A tryptophan, flanked by leucines, an isoleucine and a cysteine, marks a largely helical site on the target, a PIG-L family deacetylase. Two glutamates lie along the tryptophan's helix, and a loop contributes an arginine and a tyrosine.

The target sequence is: MSPSSLESMMGRRILLLSPHADDVAYSIGGIVARLSMRADLRLMTIFGYSGWALPQASCEKSADAISAEREREDRAYCARRWIDYDLLSCPDSFMMGYDKATELSLAATDDPRTEDVVNLIRNAVACRVPQVVLAPCGLGGHVDHQIVRIAADALHHIEVLYYEDVPYSSSLPLPELERQLAVQGLTPAMTADIEVVLESKCEDMWGYRSQTSASTISEMLLHAGRVGTGTARYAERLWRRLN

The starting minibinder, 65 residues long, is: MTPVEELIELLEDYAKNPDKALELAESMTDEELDELAKQLEETTKSTRKLAIFEYLVEKVKESRK

All structures and changes in binding described here are computational predictions, unconfirmed by measurement.

Residues numbered 198 and above belong to the target, and those up to 65 to the binder. The binder's fourth helix sets T47 and R48 against E199, A51 against W206 and I217, I52 against L221, and Y55 against A214, S215 and S218. From its second helix, Y14, A15 and P18 meet L222, while nearby D13 pairs with R233. Each design is made from the incumbent, the best design so far, and compared with it.

Design 1 combines E12N, E54A and Y55R. E12 grazes R233 and Y234, E54 rests on A214, and Y55 covers A214, S215 and S218. In the model, these edits seem strongly unfavorable to binding. No reliable bound arrangement emerges. Losing the aromatic cover over three small side chains may be costly, although the edits cannot be judged separately.

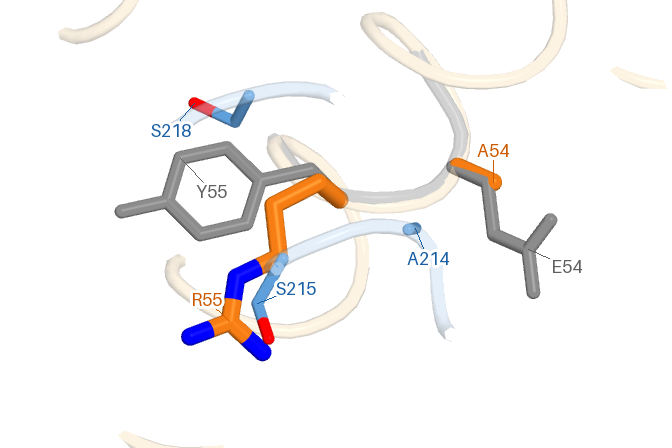
Y55R and E54A, overlaid on the incumbent's pose near A214, S215 and S218, with old side chains gray, new ones orange and target residues blue. Each close-up shows one of several predicted models, with close polar atoms joined by dashes; the text goes by what most predictions agree on, which may be fewer bonds.

Design 2 alters the fourth helix with R48Y, A51V, I52F and Y55L. R48 forms a salt bridge with E199 and lies against L198, C202 and L221, while the other three span the surface from W206 to L221. For this set, predicted binding is far lower. The binder cannot be placed with confidence, perhaps because new rings and branches reshape too much of one face.

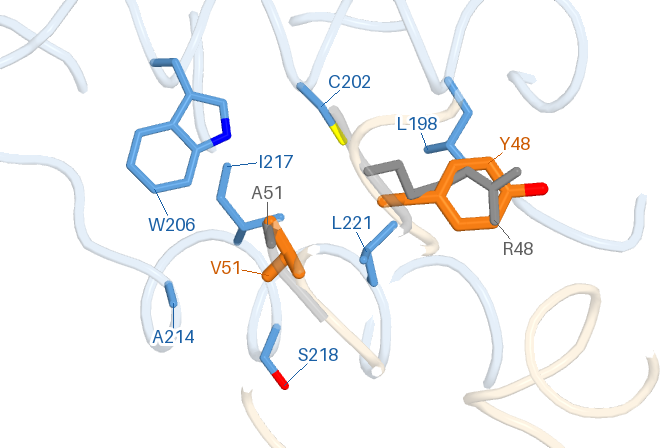
R48Y and A51V among target residues including L198, C202, W206 and I217.

Design 3 makes the single edit T47V. The threonine touches E203 and hydrogen-bonds to E199 through both backbone and side chain. Calculations indicate that the edit strongly disfavors complex formation, and they yield no dependable pose. Valine has nearly threonine's shape but lacks its hydroxyl, which suggests that the side-chain hydrogen bond matters in this incumbent.

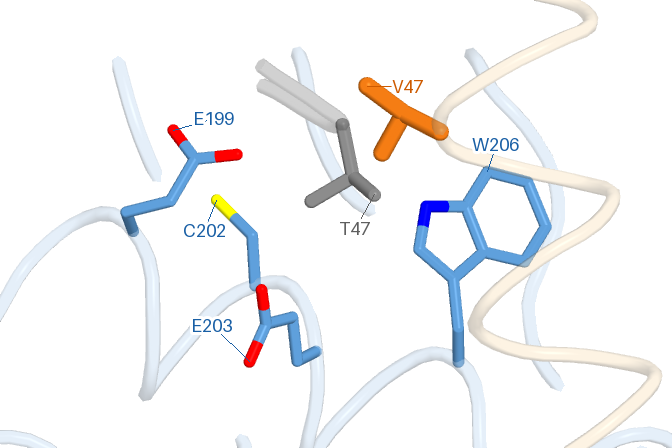
T47V, overlaid on the incumbent's pose beside target E199, C202, E203 and W206.

Design 4 introduces A15Y, P18K, K45R and Y55K. A15 touches L222 and Y234, P18 touches L222, and Y55 covers the patch around S215; K45, in a loop, has no lasting target contact. The combination appears highly unfavorable to modelled binding. Its contacts are uncertain, but crowding at position 15 and loss of the ring at 55 are both plausible causes.

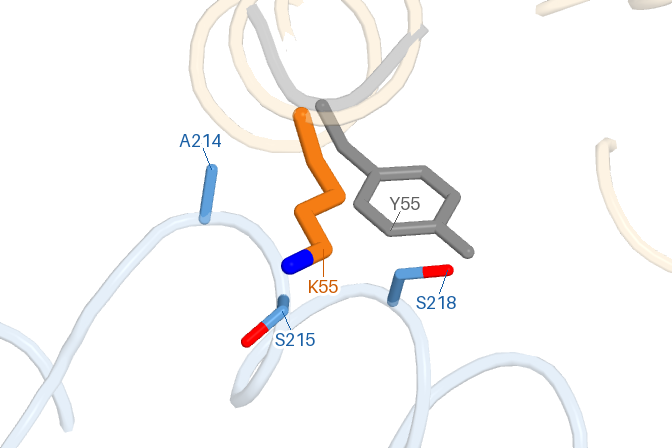
Y55K, overlaid on the incumbent's pose near target A214, S215 and S218.

Design 5 carries E12R alone, at a first-helix position that only brushes R233 and Y234. Here predicted binding is lower, and no trustworthy pose results. Placing a positive charge near R233 could contribute, but so marginal a contact explains little.

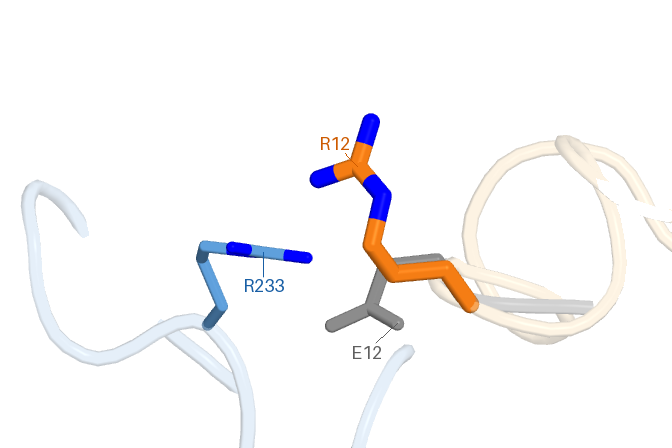
E12R beside target R233.

Design 6 makes S46V in the loop before the fourth helix, where serine hydrogen-bonds to E199. By calculation, the edit greatly disfavors the complex, leaving its geometry unresolved. A valine side chain cannot donate a hydrogen bond, so the target's carboxylate probably loses a partner and gains a nonpolar neighbor.

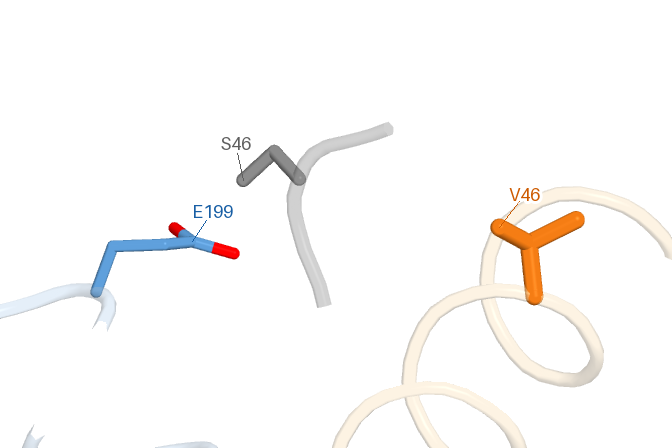
S46V, overlaid on the incumbent's pose next to target E199.

Design 7 makes E54Q, at the fourth-helix position resting on A214. The edit seems favorable to predicted binding, and this design becomes the incumbent. Glutamine rests on A214 just as glutamate does, so the contacts do not explain the gain. Removing a negative charge may suit a site that carries E199 and E203.

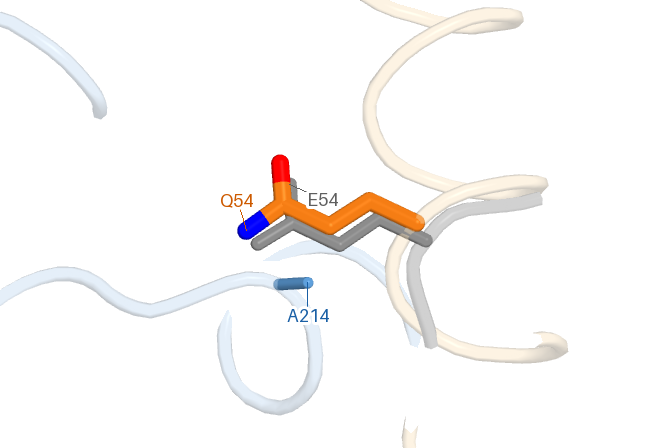
E54Q against target A214.

Design 8 adds A51M, where alanine's methyl group meets W206 and I217. For this edit, computed binding is higher, and it is carried forward. M51 keeps both partners, and neighboring I52 now reaches I217 and S218 as well as L221. The long, flexible methionine probably fits against the tryptophan ring and fills space that alanine leaves open.

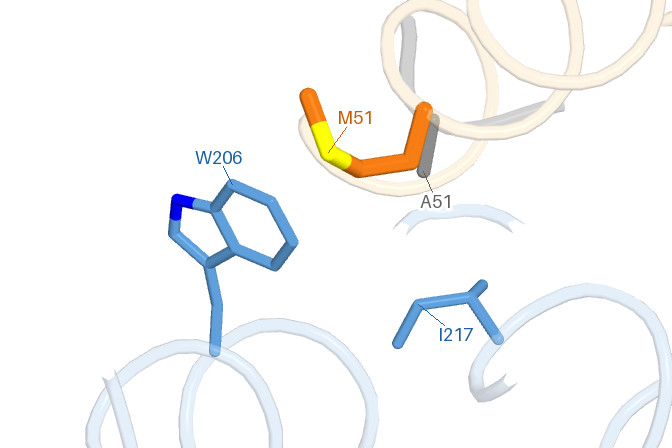
A51M against target W206 and I217.

Design 9 reverses a charge with R48E. Arginine lies along L198, C202 and L221 and holds E199 by a salt bridge and a backbone hydrogen bond. Calculations show the edit strongly disfavoring association, with no credible placement of the binder. Glutamate would likely repel E199 and bring a carboxylate close to nonpolar side chains.

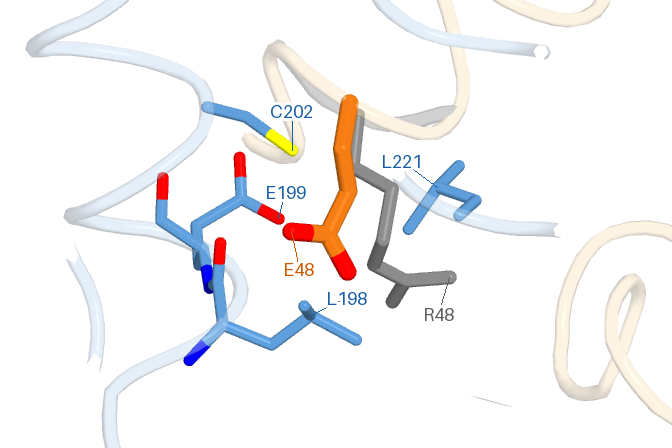
R48E, overlaid on the incumbent's pose among target L198, E199, C202 and L221.

Design 10 combines P18K, R48M and the reversion Q54E. P18 touches L222, Q54 touches A214, and R48 spans E199 and the nonpolar patch beside it. Together the edits appear favorable to modelled binding, and all three enter the incumbent.

M48 gives up the salt bridge but retains L198, C202, L221 and the backbone bond to E199. K18 and E54 keep their predecessors' partners, and Y14 gains a backbone hydrogen bond to Y234. No edit is isolated, but the result suggests that position 48 needs a flexible nonpolar stretch more than a positive charge.

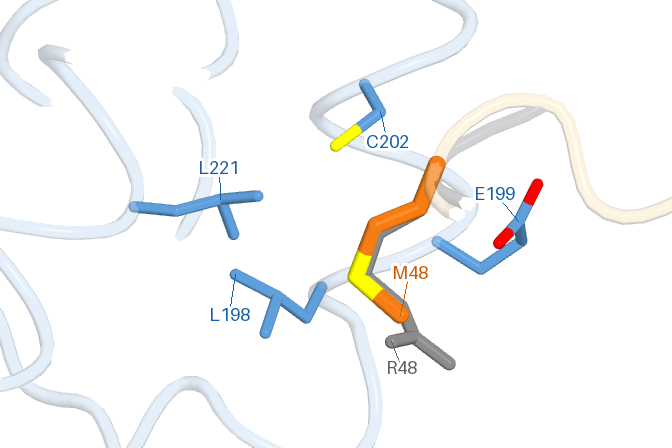
R48M among target L198, E199, C202 and L221.

Design 11 brings E12T, Y14F, A15Q and K18T. E12 skims R233, and K18 touches L222. Y14 hydrogen-bonds to S218 and lies on L221 and L222, A15 fits against G225 and Y234, and both make backbone bonds to Y234. For this group, expected binding is much lower, and no clear pose is found. Phenylalanine lacks the hydroxyl for S218, and glutamine may be too large beside G225; either could account for the loss.

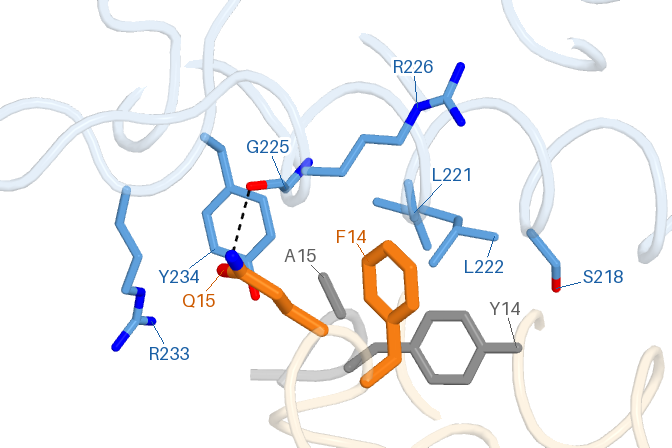
Y14F and A15Q near target residues including S218, L222, G225 and Y234.

Design 12 makes I52A, at a fourth-helix residue in contact with I217, S218 and L221. The calculations indicate that complex formation is heavily disfavored. No settled arrangement is obtained, but alanine presumably leaves a cavity in the middle of the nonpolar interface.

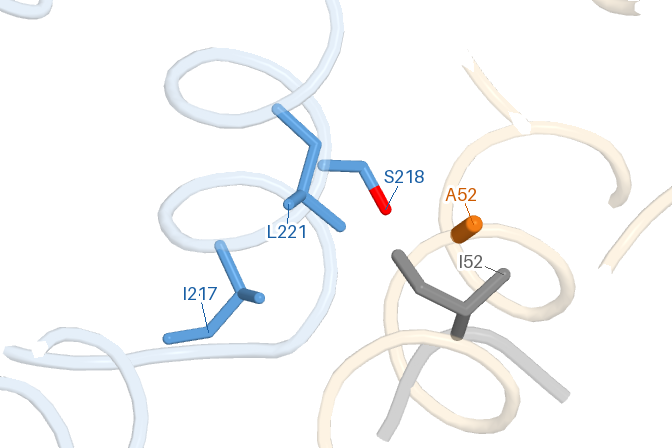
I52A facing target I217, S218 and L221.

Design 13 makes T47E. In this incumbent, threonine leans on E203 and W206 and bonds to E199 through its backbone only. The edit seems very unfavorable to predicted binding. E47 preserves the backbone bond but loses the contacts with E203 and W206, probably because a carboxylate is repelled between two target glutamates.

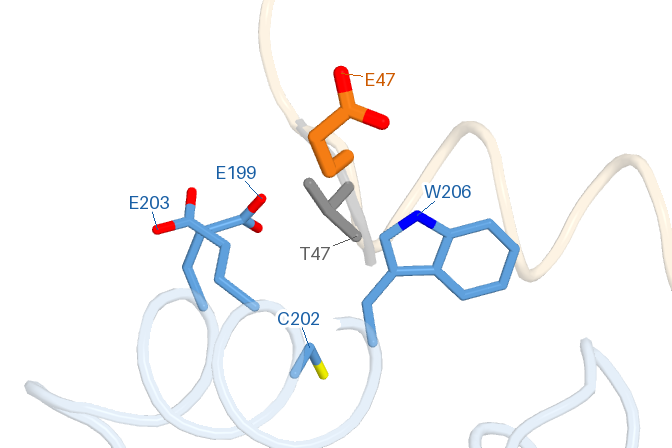
T47E beside target E199, C202, E203 and W206.

Design 14 joins E12V, M51L and E58Q. M51 lies on W206 and I217, whereas E12 and E58 scarcely reach R233 and A214, respectively. With these edits, computed binding is far lower and the pose is indeterminate. Leucine, shorter and branched, may not follow the tryptophan surface as methionine does, though the peripheral edits could also contribute.

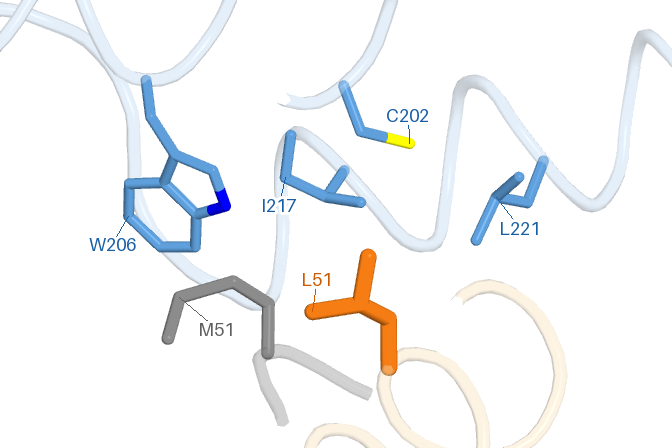
M51L near target C202, W206, I217 and L221.

Design 15 contains L7I, K18P, Q39E and T47V. L7 and Q39, in the first and third helices, make no persistent target contact; K18 meets L222, and T47 meets E199, E203 and W206. Calculations find the set roughly neutral toward complex formation, so the incumbent stays.

V47 keeps threonine's contacts and adds C202, and P18 still touches L222. Binder K16 gains a hydrogen bond to the G225 backbone, while D13 and Y14 lose their bonds to Y234 and D13 no longer packs against R233. The contrast with design 3 is instructive. Valine may be tolerated now because the incumbent's hydroxyl no longer bonds to E199, although the accompanying edits might instead be compensating.

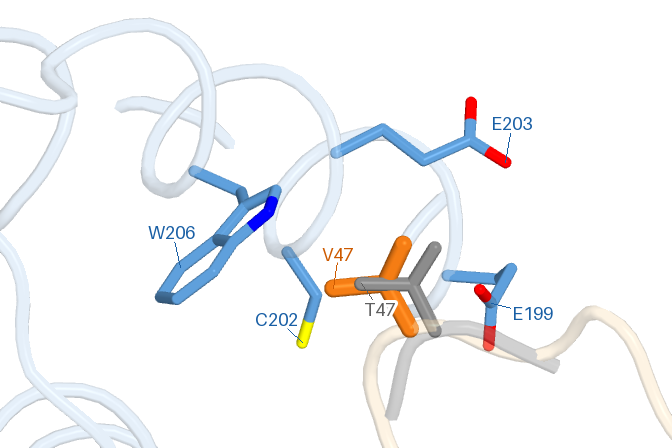
T47V among target E199, C202, E203 and W206.

Design 16 makes D13E, K18Q and E58D. The loop residue D13 lies against R233, forms a salt bridge with it and hydrogen-bonds to Y234. K18 touches L222, and E58 grazes A214. These edits appear strongly unfavorable to modelled binding, and the new contacts cannot be assigned. One possibility is that the extra methylene at position 13 moves the carboxylate out of line with both partners.

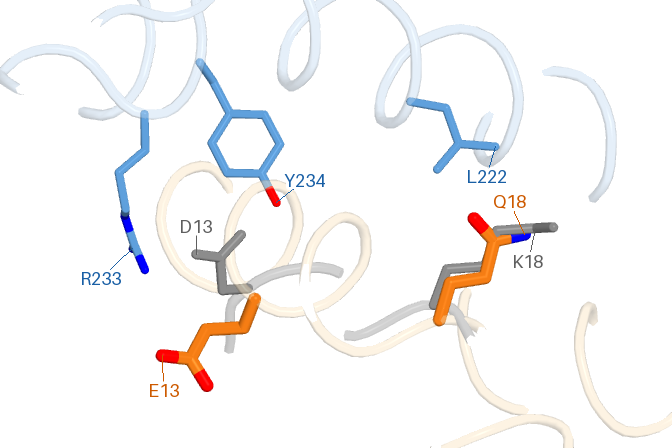
D13E and K18Q, overlaid on the incumbent's pose near target L222, R233 and Y234.

Design 17 combines E12R, M28L, L36M and A37G. E12 just reaches R233, while M28 in a loop and L36 and A37 in the third helix have no regular target contact. For this combination, predicted binding is higher, and it becomes the incumbent.

R12 makes a backbone hydrogen bond to R233, and the other three remain off the interface. Since E12R alone fares worse in design 5, its effect probably depends on context. The accompanying edits or those already adopted may adjust how this end of the helix sits, but none can be credited individually.

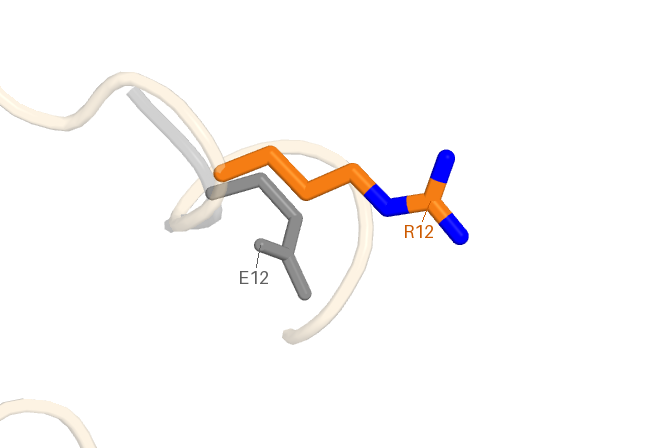
E12R on the binder, with no target residue close enough to be drawn.

Design 17 is the best overall, with a confidently modelled interface and much better predicted binding than the start. It carries E12R, P18K, M28L, L36M, A37G, R48M and A51M.

Its sequence is: MTPVEELIELLRDYAKNKDKALELAESLTDEELDEMGKQLEETTKSTMKLMIFEYLVEKVKESRK

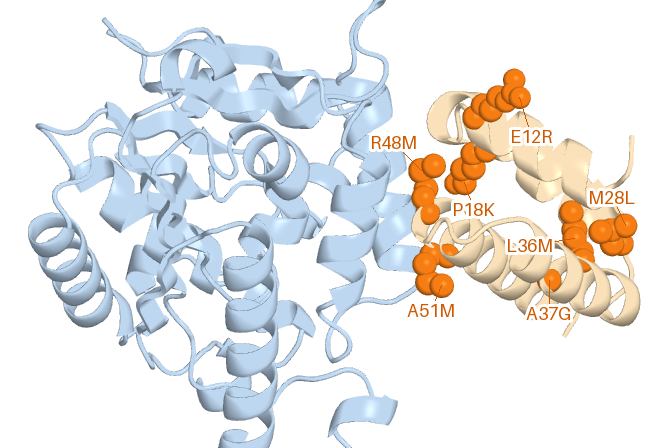
The whole final complex, with the target pale blue, the binder pale orange and side chains that differ from the start as orange spheres.

Against this target, the predictions favor a nonpolar center on the binder's fourth helix: methionine at 51 for W206 and I217, isoleucine at 52 for I217 through L221, and a long, flexible side chain such as methionine at 48 for L198, C202 and L221. Beside it, they favor serine at 46 and backbone bonds from 47 and 48 to satisfy E199, with threonine the safer choice at 47. Acidic residues at 47 or 48, valine at 46 and truncation at 52 are all strongly disfavored.

Around that center, the favored designs retain D13 for R233 and Y234, Y14 for S218 and the nearby leucines, a small A15 against Y234, and Y55 over A214, S215 and S218. The evidence for these four comes only from combined edits, so it is less direct, but every design that replaces one of them is predicted to bind far more weakly.